The surface this nanobody covers is a set of strands on a bacterial DUF551 domain-containing protein, rich in aromatic side chains, together with the loops around them. It offers both hydrophobic patches to lean on and backbone groups available for hydrogen bonds. Every structure and binding effect described here is predicted by computation, not measured.

Target sequence: MEWIKCISGQMPEDDERYKGKKVINVIATTNKGVVTKVQRIFNDYANIWYWGRICGGMRAWMPLPEPYKEKH

Starting nanobody: EVQLVESGGGQVETGGSLRLSCQASGSISSLKFVAWFRQRPGKEREFVATILIASGSTTYGSSVKGRFTISRDNAKSTVYLQMNSLKPEDTAVYYCYADSGKYSSWGQGTQVTVSS

The predicted pose of the binder on its target:
Amino acid sequence: MEWIKCISGQMPEDDERYKGKKVINVIATTNKGVVTKVQRIFNDYANIWYWGRICGGMRAWMPLPEPYKEKH
Amino acid sequence: EVQLVESGGGQVETGGSLRLSCQASGSISSLKFVAWFRQRPGKEREFVATILIASGSTTYGSSVKGRFTISRDNAKSTVYLQMNSLKPEDTAVYYCYADSGKYSSWGQGTQVTVSS
Repeated sequence: MEWIKCISGQMPEDDERYKGKKVINVIATTNKGVVTKVQRIFNDYANIWYWGRICGGMRAWMPLPEPYKEKH
Repeated sequence: EVQLVESGGGQVETGGSLRLSCQASGSISSLKFVAWFRQRPGKEREFVATILIASGSTTYGSSVKGRFTISRDNAKSTVYLQMNSLKPEDTAVYYCYADSGKYSSWGQGTQVTVSS
């Protein structure tokens, strides 16, 4: 998994794997370098996407990893 | 990156008015939009108002439309929320959010308390 810069055209909502979603869960790096799980959220009334975590902002994101699966 | 500071919160009686300010650390002319959200006690954060910086176009949540007005002053790098005809249900922490398409930021929040 590689980090994806938070820039126009490369946000979670621009990724085909999240097509049709209005709430997208990802891993993000904050502007202060903290790695956290966060929501990318669409507001229908305002027609805007925003970050759900109240902080200074995000510089990069990546998809959540697949869940751990027990081996047979 | 941009830092945001909200101010103008406080206590006011029902029917009163308050003006909130969201001051940016840099020019707001490069932002796509600034929005106000609020979080009422025991509730999830909800959308209040937004302004598209380039066009000046505004959108309001249904519970505040007609009572609240969002505006901007580019020279002061500030976005305002004028709140009129306040009701006890407007009691909340109000947050501003700014987005440039490249980076975004939340302010720290300012408390508004409307007494009956």

Residues are numbered sequentially along each chain, not by an antibody scheme. Substitutions are always in the binder, and each mutant is built on, and compared with, the best design so far.

What happens with asparagine in place of Tyr97, in CDR3?

Prediction: The modelled interaction gets much weaker. Tyr97 lies against the target's Tyr50 and hydrogen-bonds to the backbone of Trp51. The mutant cannot be placed reliably, but asparagine is probably too short to do both jobs.

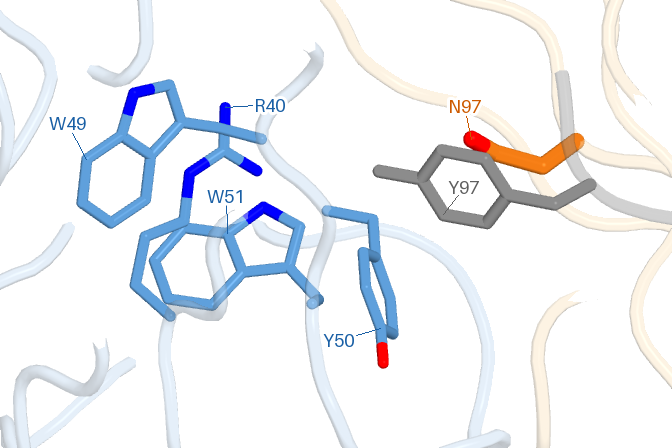
Asparagine (orange) in place of Tyr97 (gray), with target residues Arg40, Trp49, Tyr50 and Trp51 in blue. These views use one predicted model apiece and draw its polar contacts as dashes; some don't hold up in repeat predictions, and the text doesn't count them.

What about threonine in place of Gly101, further along CDR3?

Prediction: Predicted binding is reduced. The glycine backbone hydrogen-bonds with the target's Ser8, whereas threonine merely rests against it, and the binder's Trp106 loses its backbone bond with target Cys55. A branched side chain may disfavor the loop shape that glycine allows.

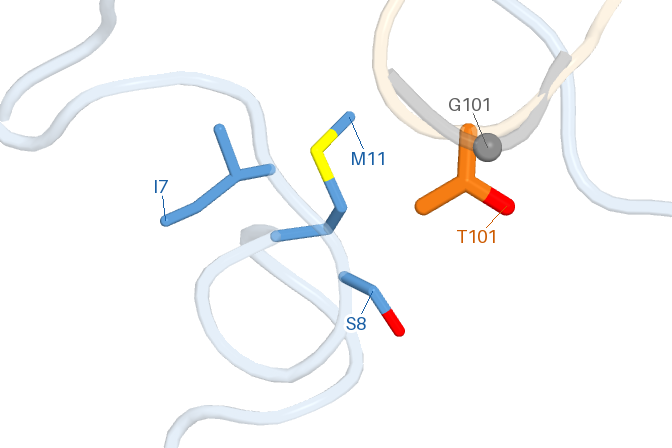
Threonine in place of Gly101, with the target's Ile7, Ser8 and Met11.

How does a mutant fare with tryptophan in place of Thr59 in CDR2 and valine in place of Lys102 in CDR3?

Prediction: It is far inferior by the score. Thr59 sits against the target's Tyr45 and Ala46, while Lys102 only grazes Cys6 and Ile7. Tryptophan may be too bulky here, but no dependable complex emerges, and either substitution could be responsible.

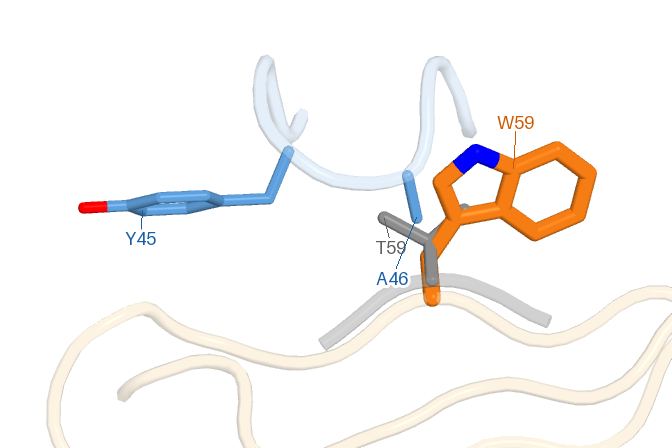
Tryptophan in place of Thr59, with the target's Tyr45 and Ala46.

What if CDR3 has methionine in place of Lys102 and glycine in place of Ser104?

Prediction: The pair is predicted to weaken binding. Methionine turns a glancing contact with the target's Ile7 into real packing, and position 104 stays in light contact. However, the binder's Glu1 leaves target Asn31, Phe47 leaves target Tyr45, and Gly101 loses its bond to the backbone of target Ser8. A more flexible loop is one possible cause.

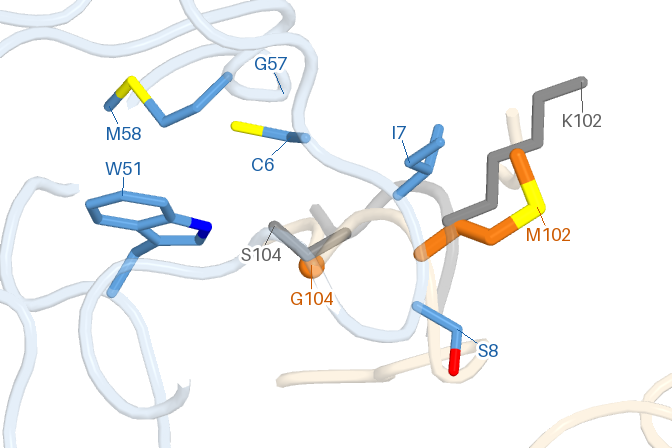
Methionine and glycine in place of Lys102 and Ser104, with the target's Ile7, Ser8, Trp51 and Met58.

What follows from lysine in place of Leu52 in CDR2 and isoleucine in place of Tyr103 in CDR3?

Prediction: The modelled interaction gets stronger, and both substitutions are carried forward. Neither old residue touches the target consistently, nor does Ile103, but the long lysine reaches the backbone of target Ala46. That hydrogen bond may explain the gain, though neither change is tested alone.

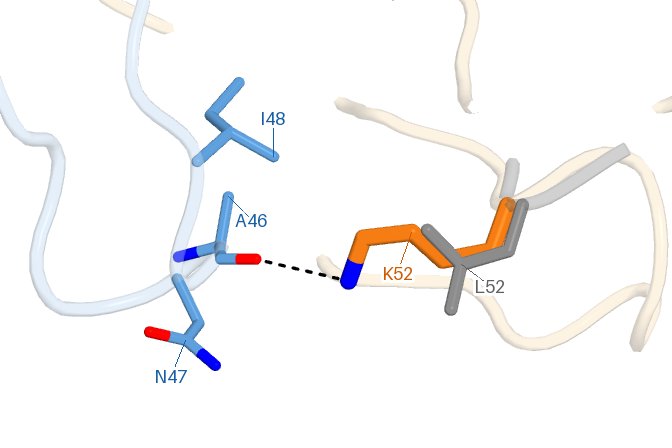
Lysine in place of Leu52, with the target's Ala46, Asn47 and Ile48.

What does alanine in place of Phe33, in CDR1, do?

Prediction: Predicted binding is greatly reduced. The phenylalanine ring covers the target's Ile48, and without it the binder's position is uncertain. A methyl group presumably buries too little of that hydrophobic side chain.

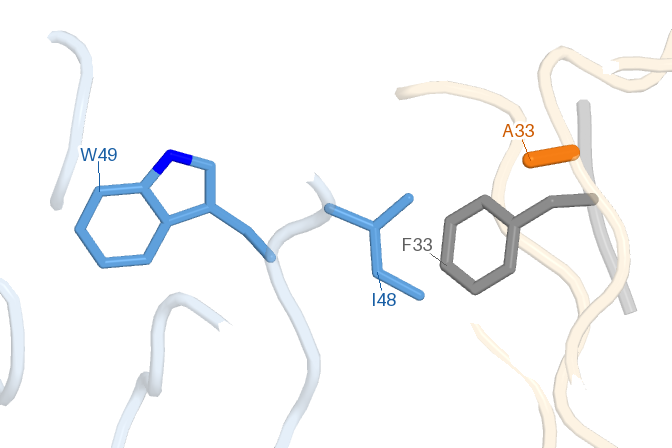
Alanine in place of Phe33, with the target's Ile48 and Trp49.

And tyrosine in place of both Phe33 and Ser104?

Prediction: The modelled interaction gets far weaker. Tyr33 keeps the contact with target Ile48 and adds a hydrogen bond to the Trp49 backbone. Where serine only brushes the target, Tyr104 presses on Cys6, Met11 and Trp51 and pairs its backbone with Gly57. Yet the binder's Lys52, Gly101 and Trp106 lose hydrogen bonds to target Ala46, Ser8 and Cys55 respectively, suggesting that the added bulk disturbs the wider fit.

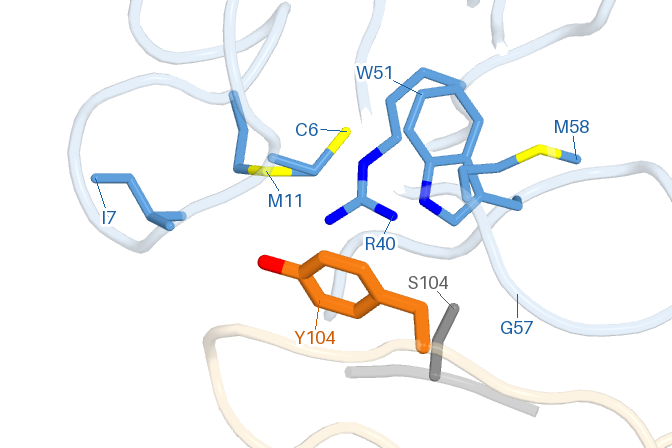
Tyrosine in place of Ser104, with the target's Cys6, Met11, Trp51 and Gly57.

What of leucine in place of Phe33, with arginine in place of Ser100 in CDR3?

Prediction: By the score, this mutant is much inferior. It gives up the ring on target Ile48, while Ser100 has no lasting contact to lose. The complex is too uncertain to show what either new side chain does.

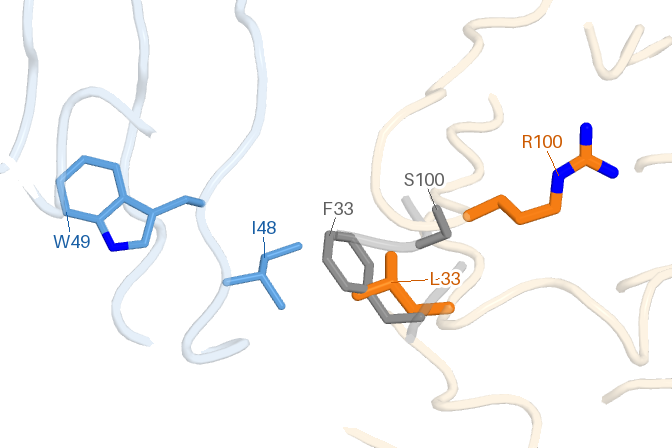
Leucine and arginine in place of Phe33 and Ser100, with the target's Ile48 and Trp49.

How about histidine in place of Thr59 and arginine in place of Ser104?

Prediction: Together they are predicted to weaken binding sharply. Thr59 fits against the target's Tyr45 and Ala46, and Ser104 skims Trp51 and the loop from Gly56 to Met58. Both replacements are larger, so crowding is plausible, though there is no trustworthy structure to confirm it.

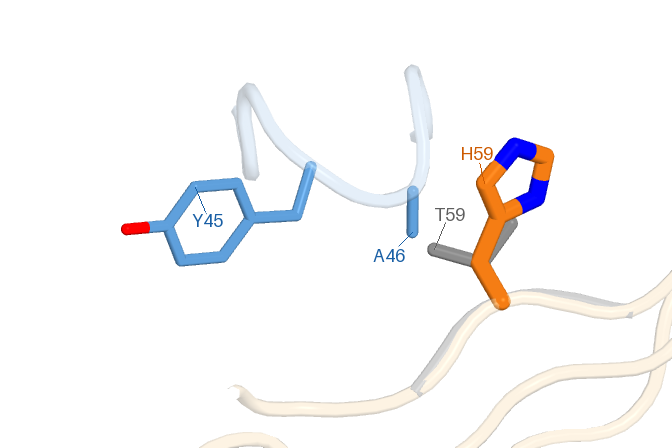
Histidine in place of Thr59, overlaid on the earlier design's pose, with the target's Tyr45 and Ala46.

What does leucine in place of Phe33 do alone?

Prediction: Predicted binding is severely reduced. With the ring gone from target Ile48, the binder has no convincing placement, so this substitution needs no help from Arg100 to do harm. Leucine is hydrophobic too, which suggests that the ring's size or flatness matters.

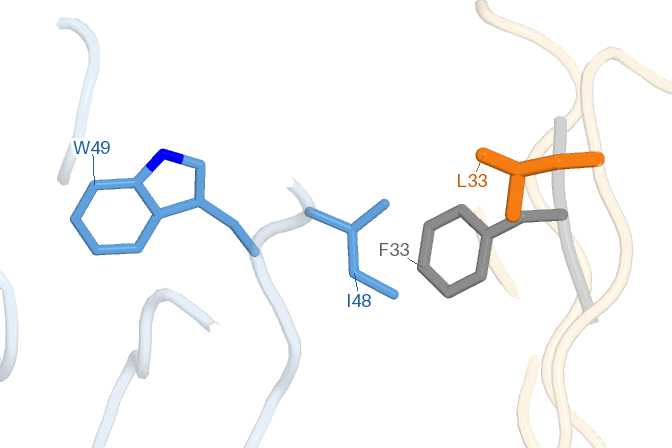
Leucine in place of Phe33, with the target's Ile48 and Trp49.

What comes of glutamine in place of Asp99 and threonine in place of Ser104, both in CDR3?

Prediction: The modelled interaction gets much weaker. Asp99 lightly touches the target's Arg40 and Trp49, Ser104 is similarly marginal, and the mutant's arrangement is unresolved. These contacts explain little, though losing a negative charge near Arg40 may contribute.

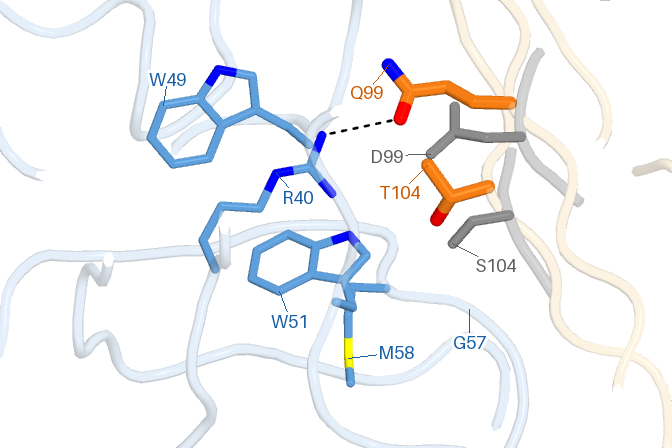
Glutamine and threonine in place of Asp99 and Ser104, with the target's Arg40, Trp49, Trp51 and Met58.

What happens with phenylalanine in place of both Leu31, in CDR1, and Lys52?

Prediction: Predicted binding is improved, making this the best design so far. Phe52 trades the lysine's bond to target Ala46 for packing against Ile48, while position 31 still makes no consistent contact. Burying more of Ile48 may outweigh the hydrogen bonds that the binder's Lys32 and Gly101 lose with target Ser8, although Phe31 could help indirectly.

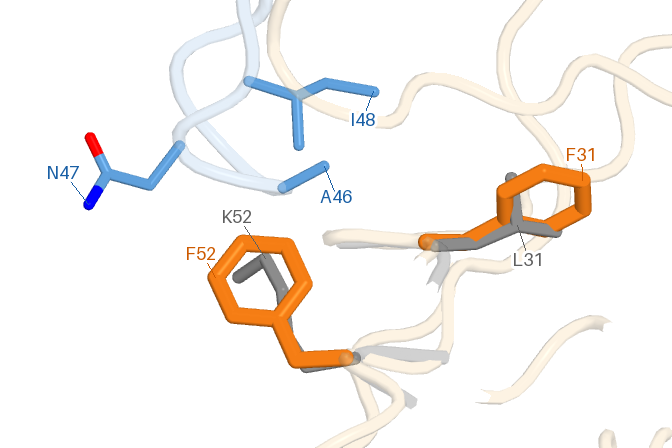
Phenylalanine in place of Leu31 and Lys52, with the target's Ala46, Asn47 and Ile48.

What if CDR3 takes arginine in place of Ser104 and leucine in place of Ser105?

Prediction: This is predicted to weaken binding greatly. Ser105 nestles against the target's Gly56, and Ser104 grazes the same loop. The mutant yields no reliable complex, perhaps because large side chains prevent so close an approach.

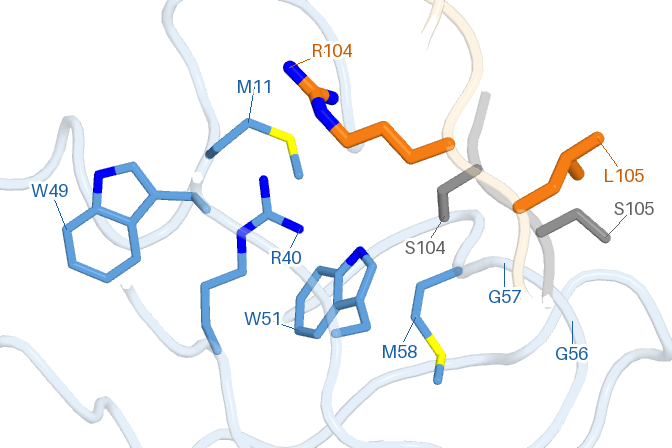
Arginine and leucine in place of Ser104 and Ser105, with the target's Trp51, Gly56, Gly57 and Met58.

How do isoleucine in place of Phe33 and valine in place of Tyr97 fare?

Prediction: The mutant is far inferior by the score. It removes the rings that meet target Ile48 and Tyr50, along with the hydroxyl suited to the Trp51 backbone. Its own contacts are uncertain, but short branched side chains probably lack the reach.

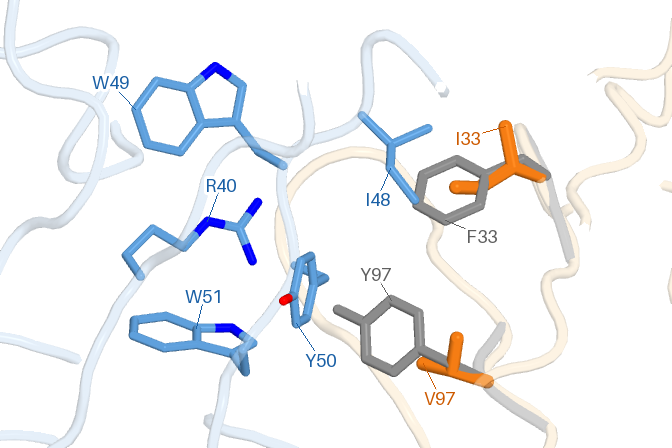
Isoleucine and valine in place of Phe33 and Tyr97, overlaid on the earlier design's pose, with the target's Ile48, Tyr50 and Trp51.

What about tyrosine in place of Phe33 with asparagine in place of Thr59?

Prediction: Predicted binding is much reduced. Tyr33 again keeps target Ile48 and bonds to the Trp49 backbone, while Asn59 exchanges packing against target Tyr45 and Ala46 for a bond to the Ala46 backbone. The new hydrogen bonds may not repay the cost of taking polar groups out of water, but the two effects cannot be separated.

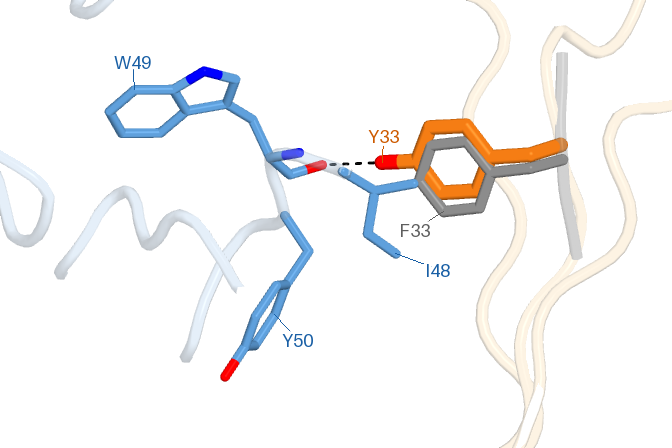
Tyrosine in place of Phe33, with the target's Ile48, Trp49 and Tyr50.

What results from isoleucine in place of Asp99 and glutamine in place of Ser104?

Prediction: The modelled interaction gets far weaker. In the best design so far, Asp99 forms a salt bridge with the target's Arg40, which isoleucine cannot do. Glutamine may also crowd the loop that Ser104 brushes, though the mutant's placement is doubtful.

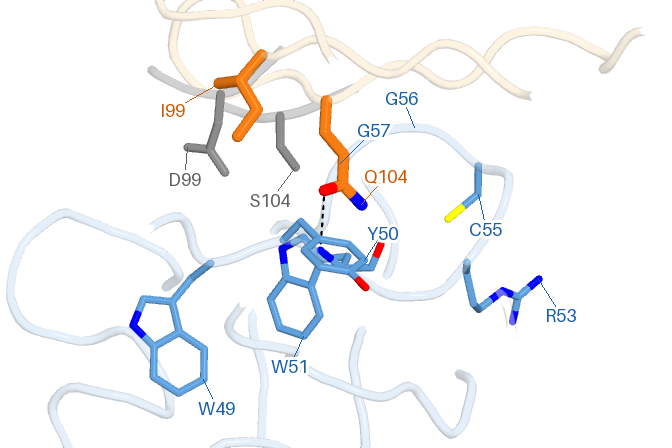
Isoleucine and glutamine in place of Asp99 and Ser104, with the target's Trp49, Trp51, Gly56 and Gly57.

What does glutamate in place of Asp99 do?

Prediction: It is predicted to strengthen binding, and it is kept. The salt bridge with target Arg40 remains, the binder's Lys32 regains its hydrogen bond to target Ser8, and Ser104 bonds to the backbone of target Met58, although Ser105 no longer packs against target Gly56. The extra methylene may let CDR3 settle while the charges stay paired.

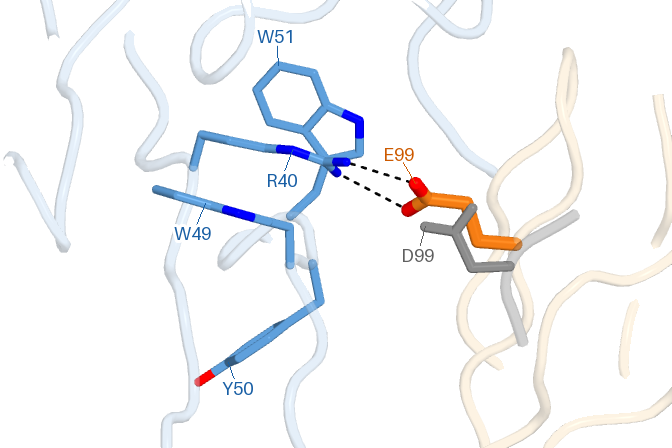
Glutamate in place of Asp99, with the target's Arg40, Trp49, Tyr50 and Trp51.

That mutant is the best design overall. It differs from the start by Phe31, Phe52, Glu99 and Ile103, its predicted binding is greatly improved, and its interface is modelled with confidence.

Final sequence: EVQLVESGGGQVETGGSLRLSCQASGSISSFKFVAWFRQRPGKEREFVATIFIASGSTTYGSSVKGRFTISRDNAKSTVYLQMNSLKPEDTAVYYCYAESGKISSWGQGTQVTVSS

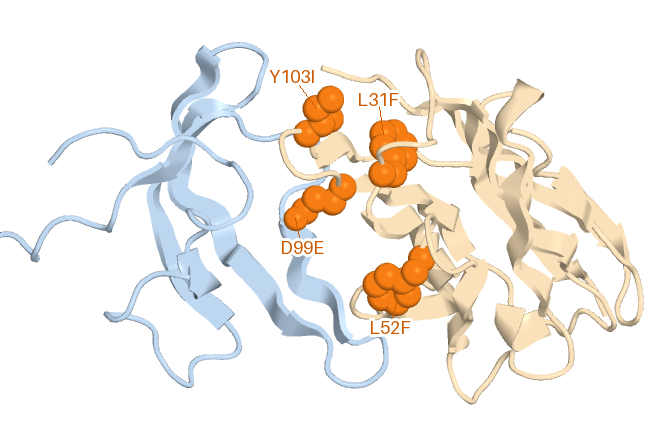
The final complex, with the target pale blue, the binder pale orange and the side chains that differ from the start as orange spheres.

What, then, does this target want from a binder? The predictions favor aromatic rings on its strands: Phe33, and probably Phe52, over target Ile48, and Tyr97 against target Tyr50 and bonded to the Trp51 backbone. Framework residues, never varied here, complete the surface, with Phe37 and Trp106 on target Tyr50, Arg45, Tyr95 and Trp106 on target Ile54, and Phe47 on target Asn43, Tyr45 and Ala46. In CDR3 the predictions favor an acid at 99, preferably glutamate, facing target Arg40, and glycine at 101 beside target Ser8.

They disfavor shrinking the rings at 33 and 97, and adding contacts at the expense of existing backbone hydrogen bonds. Keeping Thr59 and Ser104 and avoiding tyrosine at 33 also looks prudent, though that evidence comes only from paired substitutions.